The target was ADP-ribose pyrophosphatase from a Verrucomicrobiota bacterium.

Target sequence: MGKKTKKLPDYELAGIETIARGVCILEGKLLLCRAKGGKTTYLPGGHIEFGETGREALCREIKEELGLEAKTGAFLGVVENAFLQKGKPHAEINLVYELFLDEKEARTATAQEDWIEFEWCPLAELGQAHVLPSVFEVLAENPHAHFEV

Starting minibinder: MTKKELLNELIKIAVEAQKKAYNGEDPEKSSRLFLEAFLYVIKVEMGEMTEEEVKKAVEKVRKKMAQ

Predicted complex (target, then binder):
Amino acid sequence: MGKKTKKLPDYELAGIETIARGVCILEGKLLLCRAKGGKTTYLPGGHIEFGETGREALCREIKEELGLEAKTGAFLGVVENAFLQKGKPHAEINLVYELFLDEKEARTATAQEDWIEFEWCPLAELGQAHVLPSVFEVLAENPHAHFEV
Amino acid sequence: MTKKELLNELIKIAVEAQKKAYNGEDPEKSSRLFLEAFLYVIKVEMGEMTEEEVKKAVEKVRKKMAQ
Repeated sequence: MGKKTKKLPDYELAGIETIARGVCILEGKLLLCRAKGGKTTYLPGGHIEFGETGREALCREIKEELGLEAKTGAFLGVVENAFLQKGKPHAEINLVYELFLDEKEARTATAQEDWIEFEWCPLAELGQAHVLPSVFEVLAENPHAHFEV
Repeated sequence: MTKKELLNELIKIAVEAQKKAYNGEDPEKSSRLFLEAFLYVIKVEMGEMTEEEVKKAVEKVRKKMAQ
């Protein structure tokens, strides 16, 4: 916080966003989402709001976006992501969880918001799916994602 | 086996482990196995593993699945 809350120019106000994301696999396919018209896919989820845990945020976002009741499983790790948006730096801290959906409900679910699309990507085709590589790359390199007791 | 066939074996293990975790079958073990298998799938898809490394990964996760 420092000693004050003065406003800085936009290029100096790099926000750090806290995001909950889910890994849901049904029948060998990974649930991914994409902004309509975009080529990049990403794990479903969204911002963690004041007063909720990452698990609560993930389930809320799934309900809002797919209309489904979800459960979380294991915590899979933390993934940092940094990017430029309109010339401004942004950083995300992603809390990644196992995400469980009922198979029958998931088959009939449709996007509940106009700006987003969902798809089920076969795991064998992840290399062609234009998935955000920084999220998966960091998760794959994170050794505490393989917890040893 | 080819690298693609080995990848498919990792996928089968990840799917089986996630089904077990979802069904509450030894959920802590099943979730850990899912994570390990899934991360191997990611590494293979990103071109970070040789065919020999994938063979070893498949053997490792298969043994854990059988335990």

Every structure and every effect on binding described here was predicted by computation, and none was measured.

## Mutant 1: Y22K

Y22, on the binder's first helix, lay against the target's F100. With lysine there, the design was predicted to bind much more tightly, and it became the running best. K22 kept the F100 contact and added a hydrogen bond to the target's backbone at L101, while the binder's Q18 and K43 gained backbone bonds to V23 and A140. Lysine probably suited the site because its flexible carbon chain could rest on the ring while its amine reached the loop beyond.

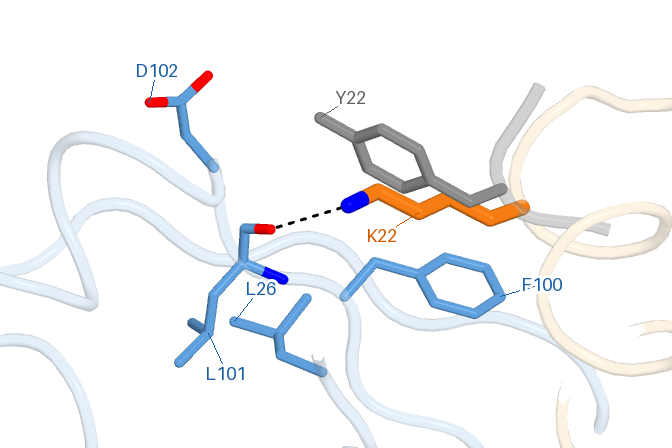
Y22K beside the target's F100, L101 and D102, with the old side chain in gray, the new one in orange and target residues in blue. Only one of the repeated predictions is pictured each time, with dashes for its possible hydrogen bonds; only those that persist from model to model count as bonds in the text.

## Mutant 2: F38L

On the second helix, F38 sat among the target's V23, I25, L30 and L123. The leucine mutant came out behind the running best in the prediction. L38 retained I25 and L123 and reached F136, but lost V23 and L30, and the backbone bonds from the binder's Q18 and K43 disappeared. The smaller side chain probably filled this hydrophobic patch less completely.

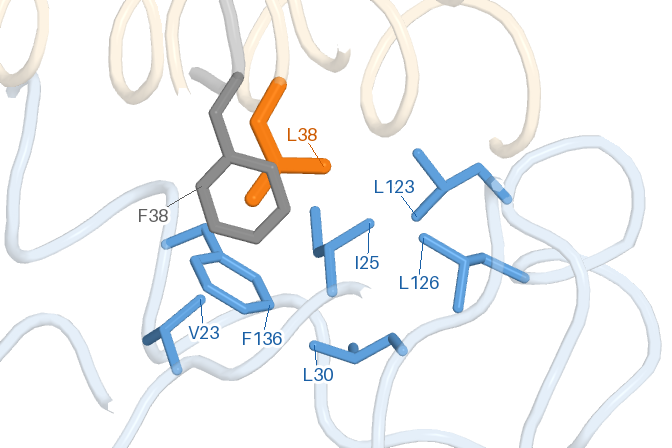
F38L among the target's V23, I25, L30, L123 and F136.

## Mutant 3: K22I

This swap put isoleucine in place of the lysine that touched the target's F100 and bonded to L101. It underperformed badly in silico, and no reliable binding arrangement emerged. Isoleucine's side chain cannot donate a hydrogen bond, which may account for the loss.

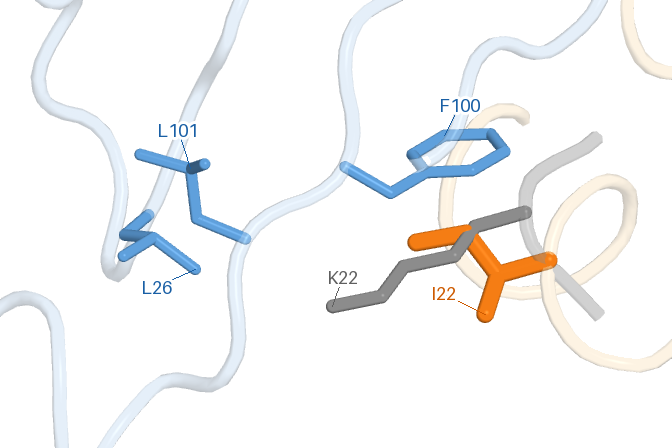
K22I near the target's L26, F100 and L101.

## Mutant 4: F34V

F34, on the second helix, covered the target's strand residues V23, I25 and E98. With valine, the binder was predicted to bind far more weakly and could not be placed with confidence. Valine was probably too short to span that surface, and its branching near the backbone is also unfavorable in helices.

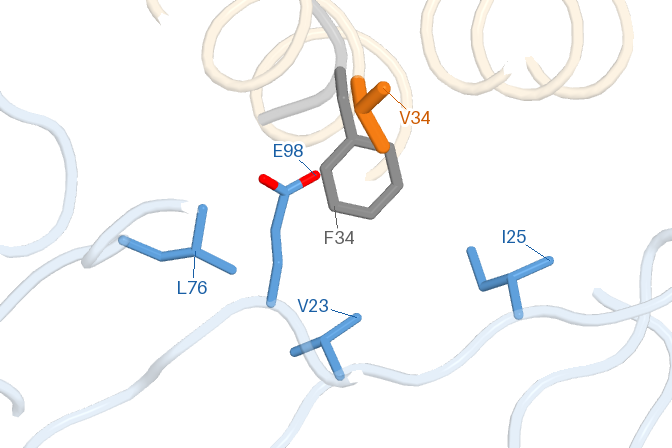
F34V, laid onto the earlier design's pose, with the target's V23, I25, L76 and E98.

## Mutant 5: A21L

A21, on the first helix, only grazed the target's E98 and F100. The leucine mutant fell far behind in the prediction, and its position on the target was uncertain. Alanine's slight contact may have marked a narrow gap with no room for a larger side chain.

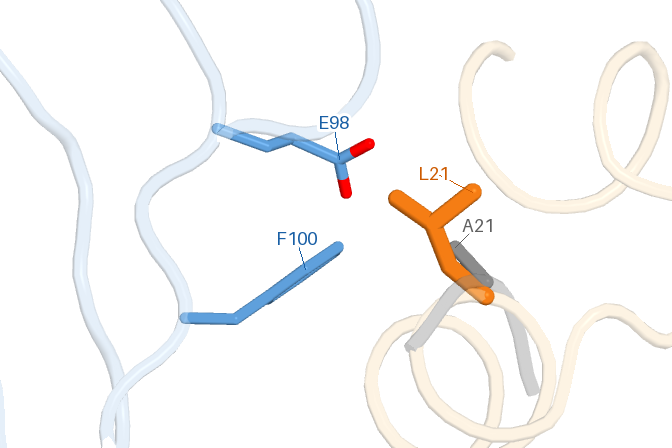
A21L, superimposed on the earlier design's pose, beside the target's E98 and F100.

## Mutant 6: E45V

E45, toward the end of the second helix, touched the target's A124 and L126 and hydrogen-bonded to the backbone of G127. Valine outperformed it in silico, making Y22K+E45V the running best. V45 rested against A124 and G127, and the binder's L7 also came into contact with A124. A compact nonpolar group may have suited this largely nonpolar spot better than a charge, even at the cost of a hydrogen bond.

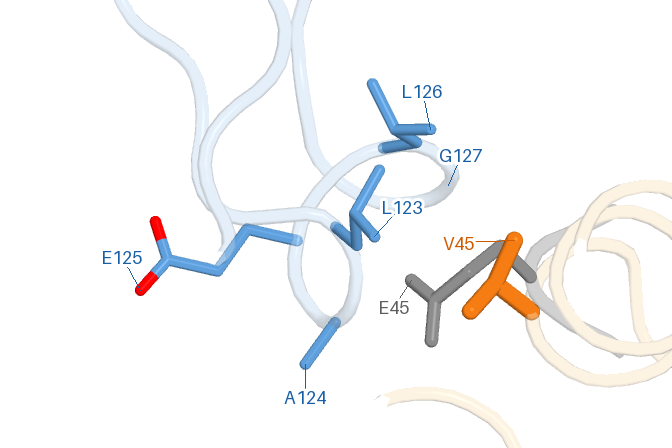
E45V alongside the target's residues L123 through G127.

## Mutant 7: K22Y

Tyrosine returned to binder position 22, now alongside V45, replacing the lysine that contacted the target's F100 and L101. The mutant was predicted to bind much more weakly than the running best. Y22 still lay on F100 but made no bond to L101, suggesting that covering the ring was not enough. Lysine's positive charge may also have complemented the target's nearby D102 and E103.

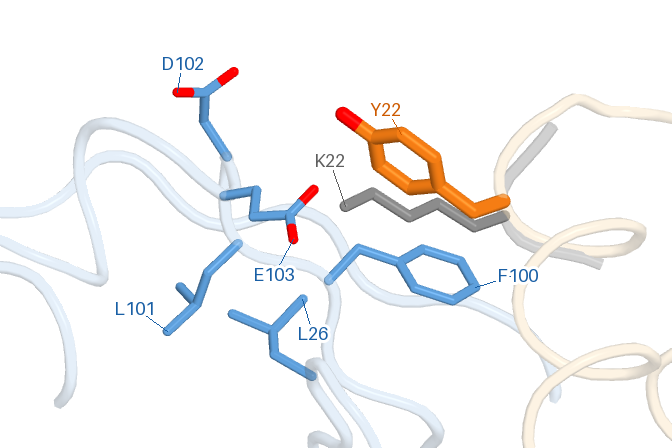
K22Y with the target's F100, L101, D102 and E103.

## Mutant 8: I11L

I11, on the first helix, nestled against the target's helical residues L123 and A124. Its isomer leucine came out far behind in the prediction, with no dependable placement of the binder. Since the two residues match in size and are both hydrophobic, side-chain shape was the likely cause.

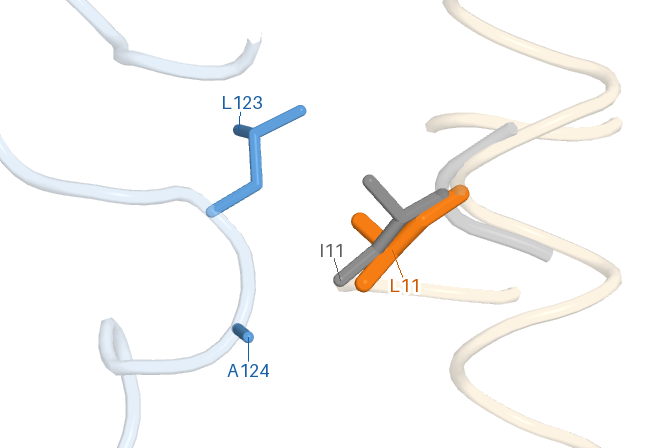
I11L opposite the target's L123 and A124.

## Mutant 9: Q18R

In the running best, Q18 on the first helix touched the target's F100 and hydrogen-bonded to the backbone of V23 and I25. Arginine underperformed by a wide margin in silico, leaving the complex poorly defined. Its long, charged side chain may have been hard to accommodate so close to the target's strands.

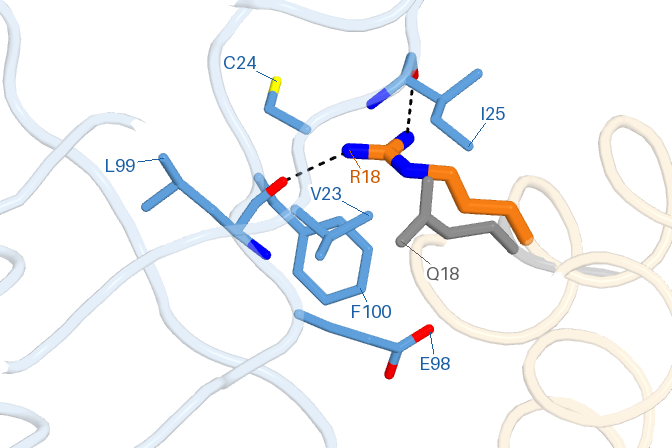
Q18R near the target's V23, I25, E98 and F100.

## Mutant 10: K22L

Leucine replaced the binder's K22, which lay on the target's F100 and bonded to L101. Predicted binding was far weaker, and no convincing complex formed. Like isoleucine and tyrosine, leucine offered a hydrophobic surface without a terminal amine, strengthening the inference that lysine's charged tip mattered.

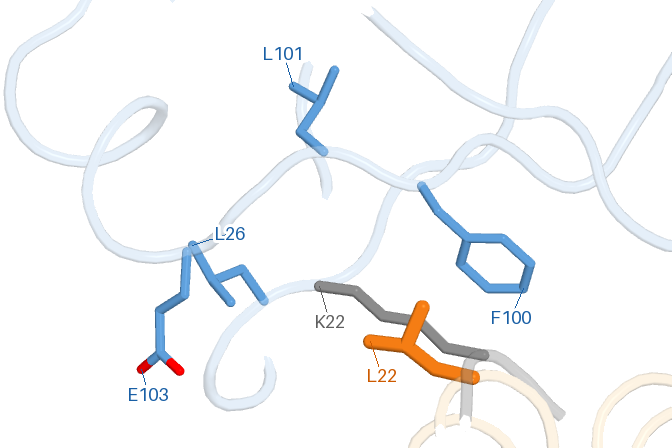
K22L beside the target's L26, F100, L101 and E103.

## Mutant 11: L39N

L39, on the second helix, leaned on the target's L139. The asparagine mutant came out about level in the prediction and was not carried forward. N39 hydrogen-bonded to the backbone of L139 and touched A140, so a polar interaction apparently made up for the lost hydrophobic one.

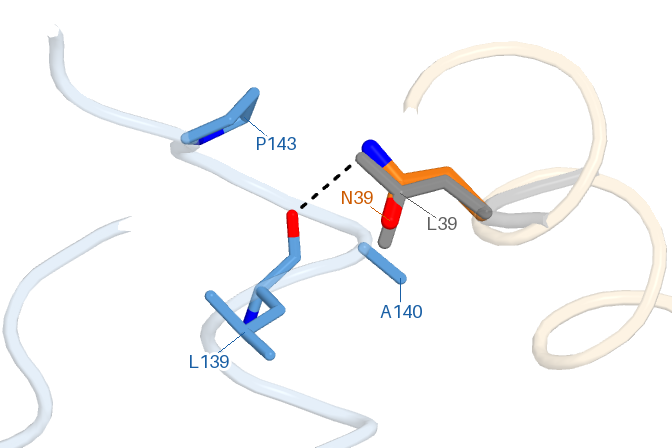
L39N next to the target's L139, A140 and P143.

## Mutant 12: I11F

Phenylalanine took the place of the binder's I11, which contacted the target's L123 and A124. This mutant was predicted to bind far more weakly, and its docking was uncertain. Together with the leucine result, this suggested a close fit to isoleucine's shape that neither different branching nor a bulky ring could reproduce.

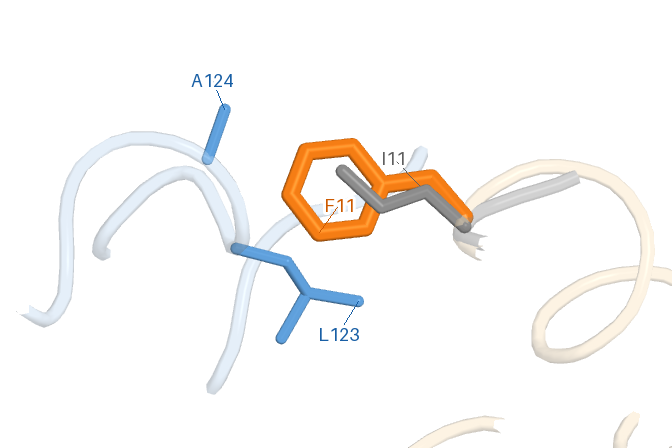
I11F, overlaid on the earlier design's pose, with the target's L123 and A124.

## Mutant 13: Q18N

This swap shortened the binder's Q18 by one methylene; the glutamine had touched the target's F100 and bonded to the backbone of V23 and I25. The mutant came out ahead in the prediction, and Y22K+E45V+Q18N became the running best. N18 lost both bonds and only brushed I25, E98 and F100, so the contacts did not explain the gain. Relief of crowding was one possibility, consistent with the poor result for arginine.

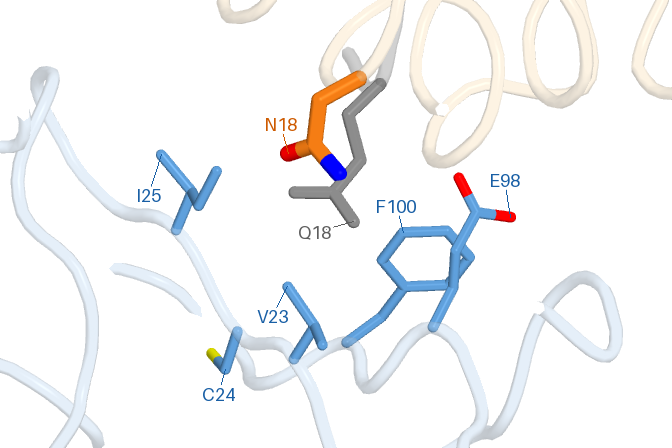
Q18N facing the target's V23, I25, E98 and F100.

## Mutant 14: E28L

E28, near the start of the second helix, had no persistent contact with the target. With leucine there, the design underperformed severely in silico. L28 made no lasting contact either, but the binder's F38 lost the target's F136, and its M46 lost L132. The contacts did not reveal how the swap caused these distant changes.

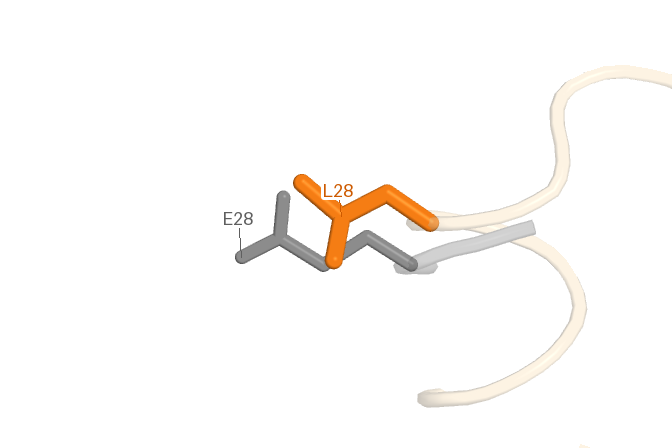
E28L, with no target residue close enough to be drawn.

## Mutant 15: R32M

R32, on the second helix, made only glancing contact with the target's F147. Methionine was predicted to weaken binding greatly. M32 had no stable partner, the binder shifted on the target, and its M46 again lost L132. Arginine may have helped through longer-range electrostatics or by stabilizing its helix, although the contacts established neither.

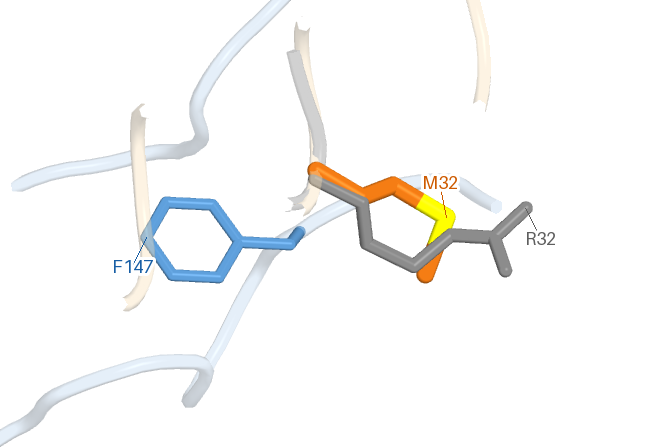
R32M near the target's F147.

## Mutant 16: I42V

I42, on the second helix, bridged the target's L132 and F136. The valine mutant came out behind the running best in the prediction. V42 kept F136, but both it and the binder's M46 lost L132, suggesting that isoleucine's extra carbon was needed to reach across this patch.

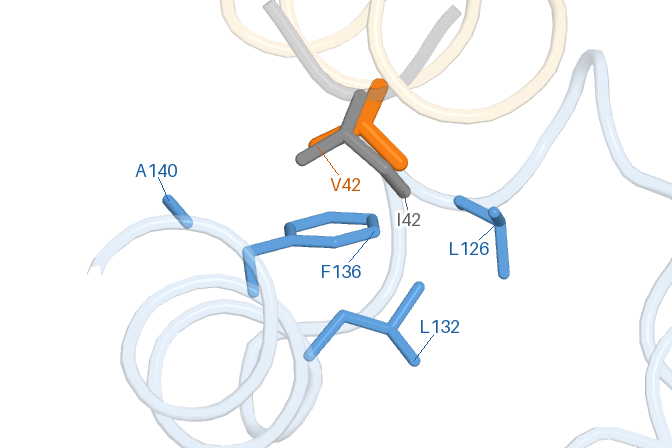
I42V among the target's L126, L132, F136 and A140.

## What the predictions favored

The best design overall was Y22K+Q18N+E45V, which had a confidently modelled interface and was predicted to bind much more tightly than the starting minibinder.

Final sequence: MTKKELLNELIKIAVEANKKAKNGEDPEKSSRLFLEAFLYVIKVVMGEMTEEEVKKAVEKVRKKMAQ

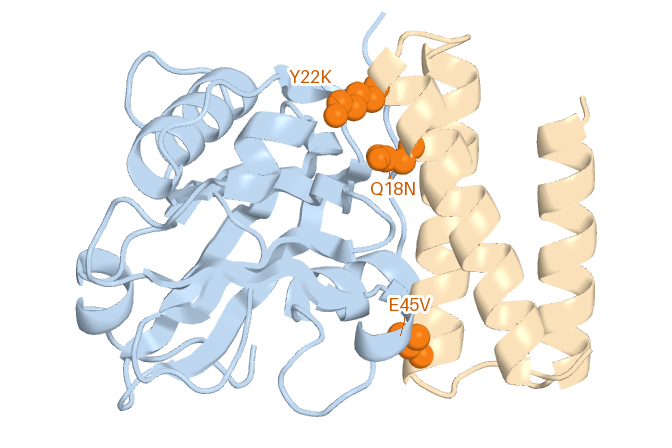
The final complex, with the target in pale blue, the binder in pale orange and the side chains that differ from the start as orange spheres.

The predictions favored a well-filled hydrophobic center on the binder's second helix. F34 and F38 covered the target's V23 and I25, F38 also reached L123 and F136, and I42 spanned L132 and F136. Smaller side chains fared worse at all three positions. Around them, the binder's L35 met L76, S31 hydrogen-bonded to E98, K43 touched A140, and M46 contacted L132 and E137, although none of these four was varied. Position 45 favored nonpolar valine over glutamate beside the target's L126 and G127, while position 39 accepted either leucine or asparagine.

On the first helix, the predictions favored isoleucine at 11 against the target's L123 and A124, a short amide at 18, alanine at 21, and lysine at 22 to lie on F100 and bond to the backbone of L101. They argued against added bulk at 11, 18 or 21, against hydrophobic replacements for K22, and against making E28 or R32 nonpolar, even though those two binder residues had little or no contact with the target.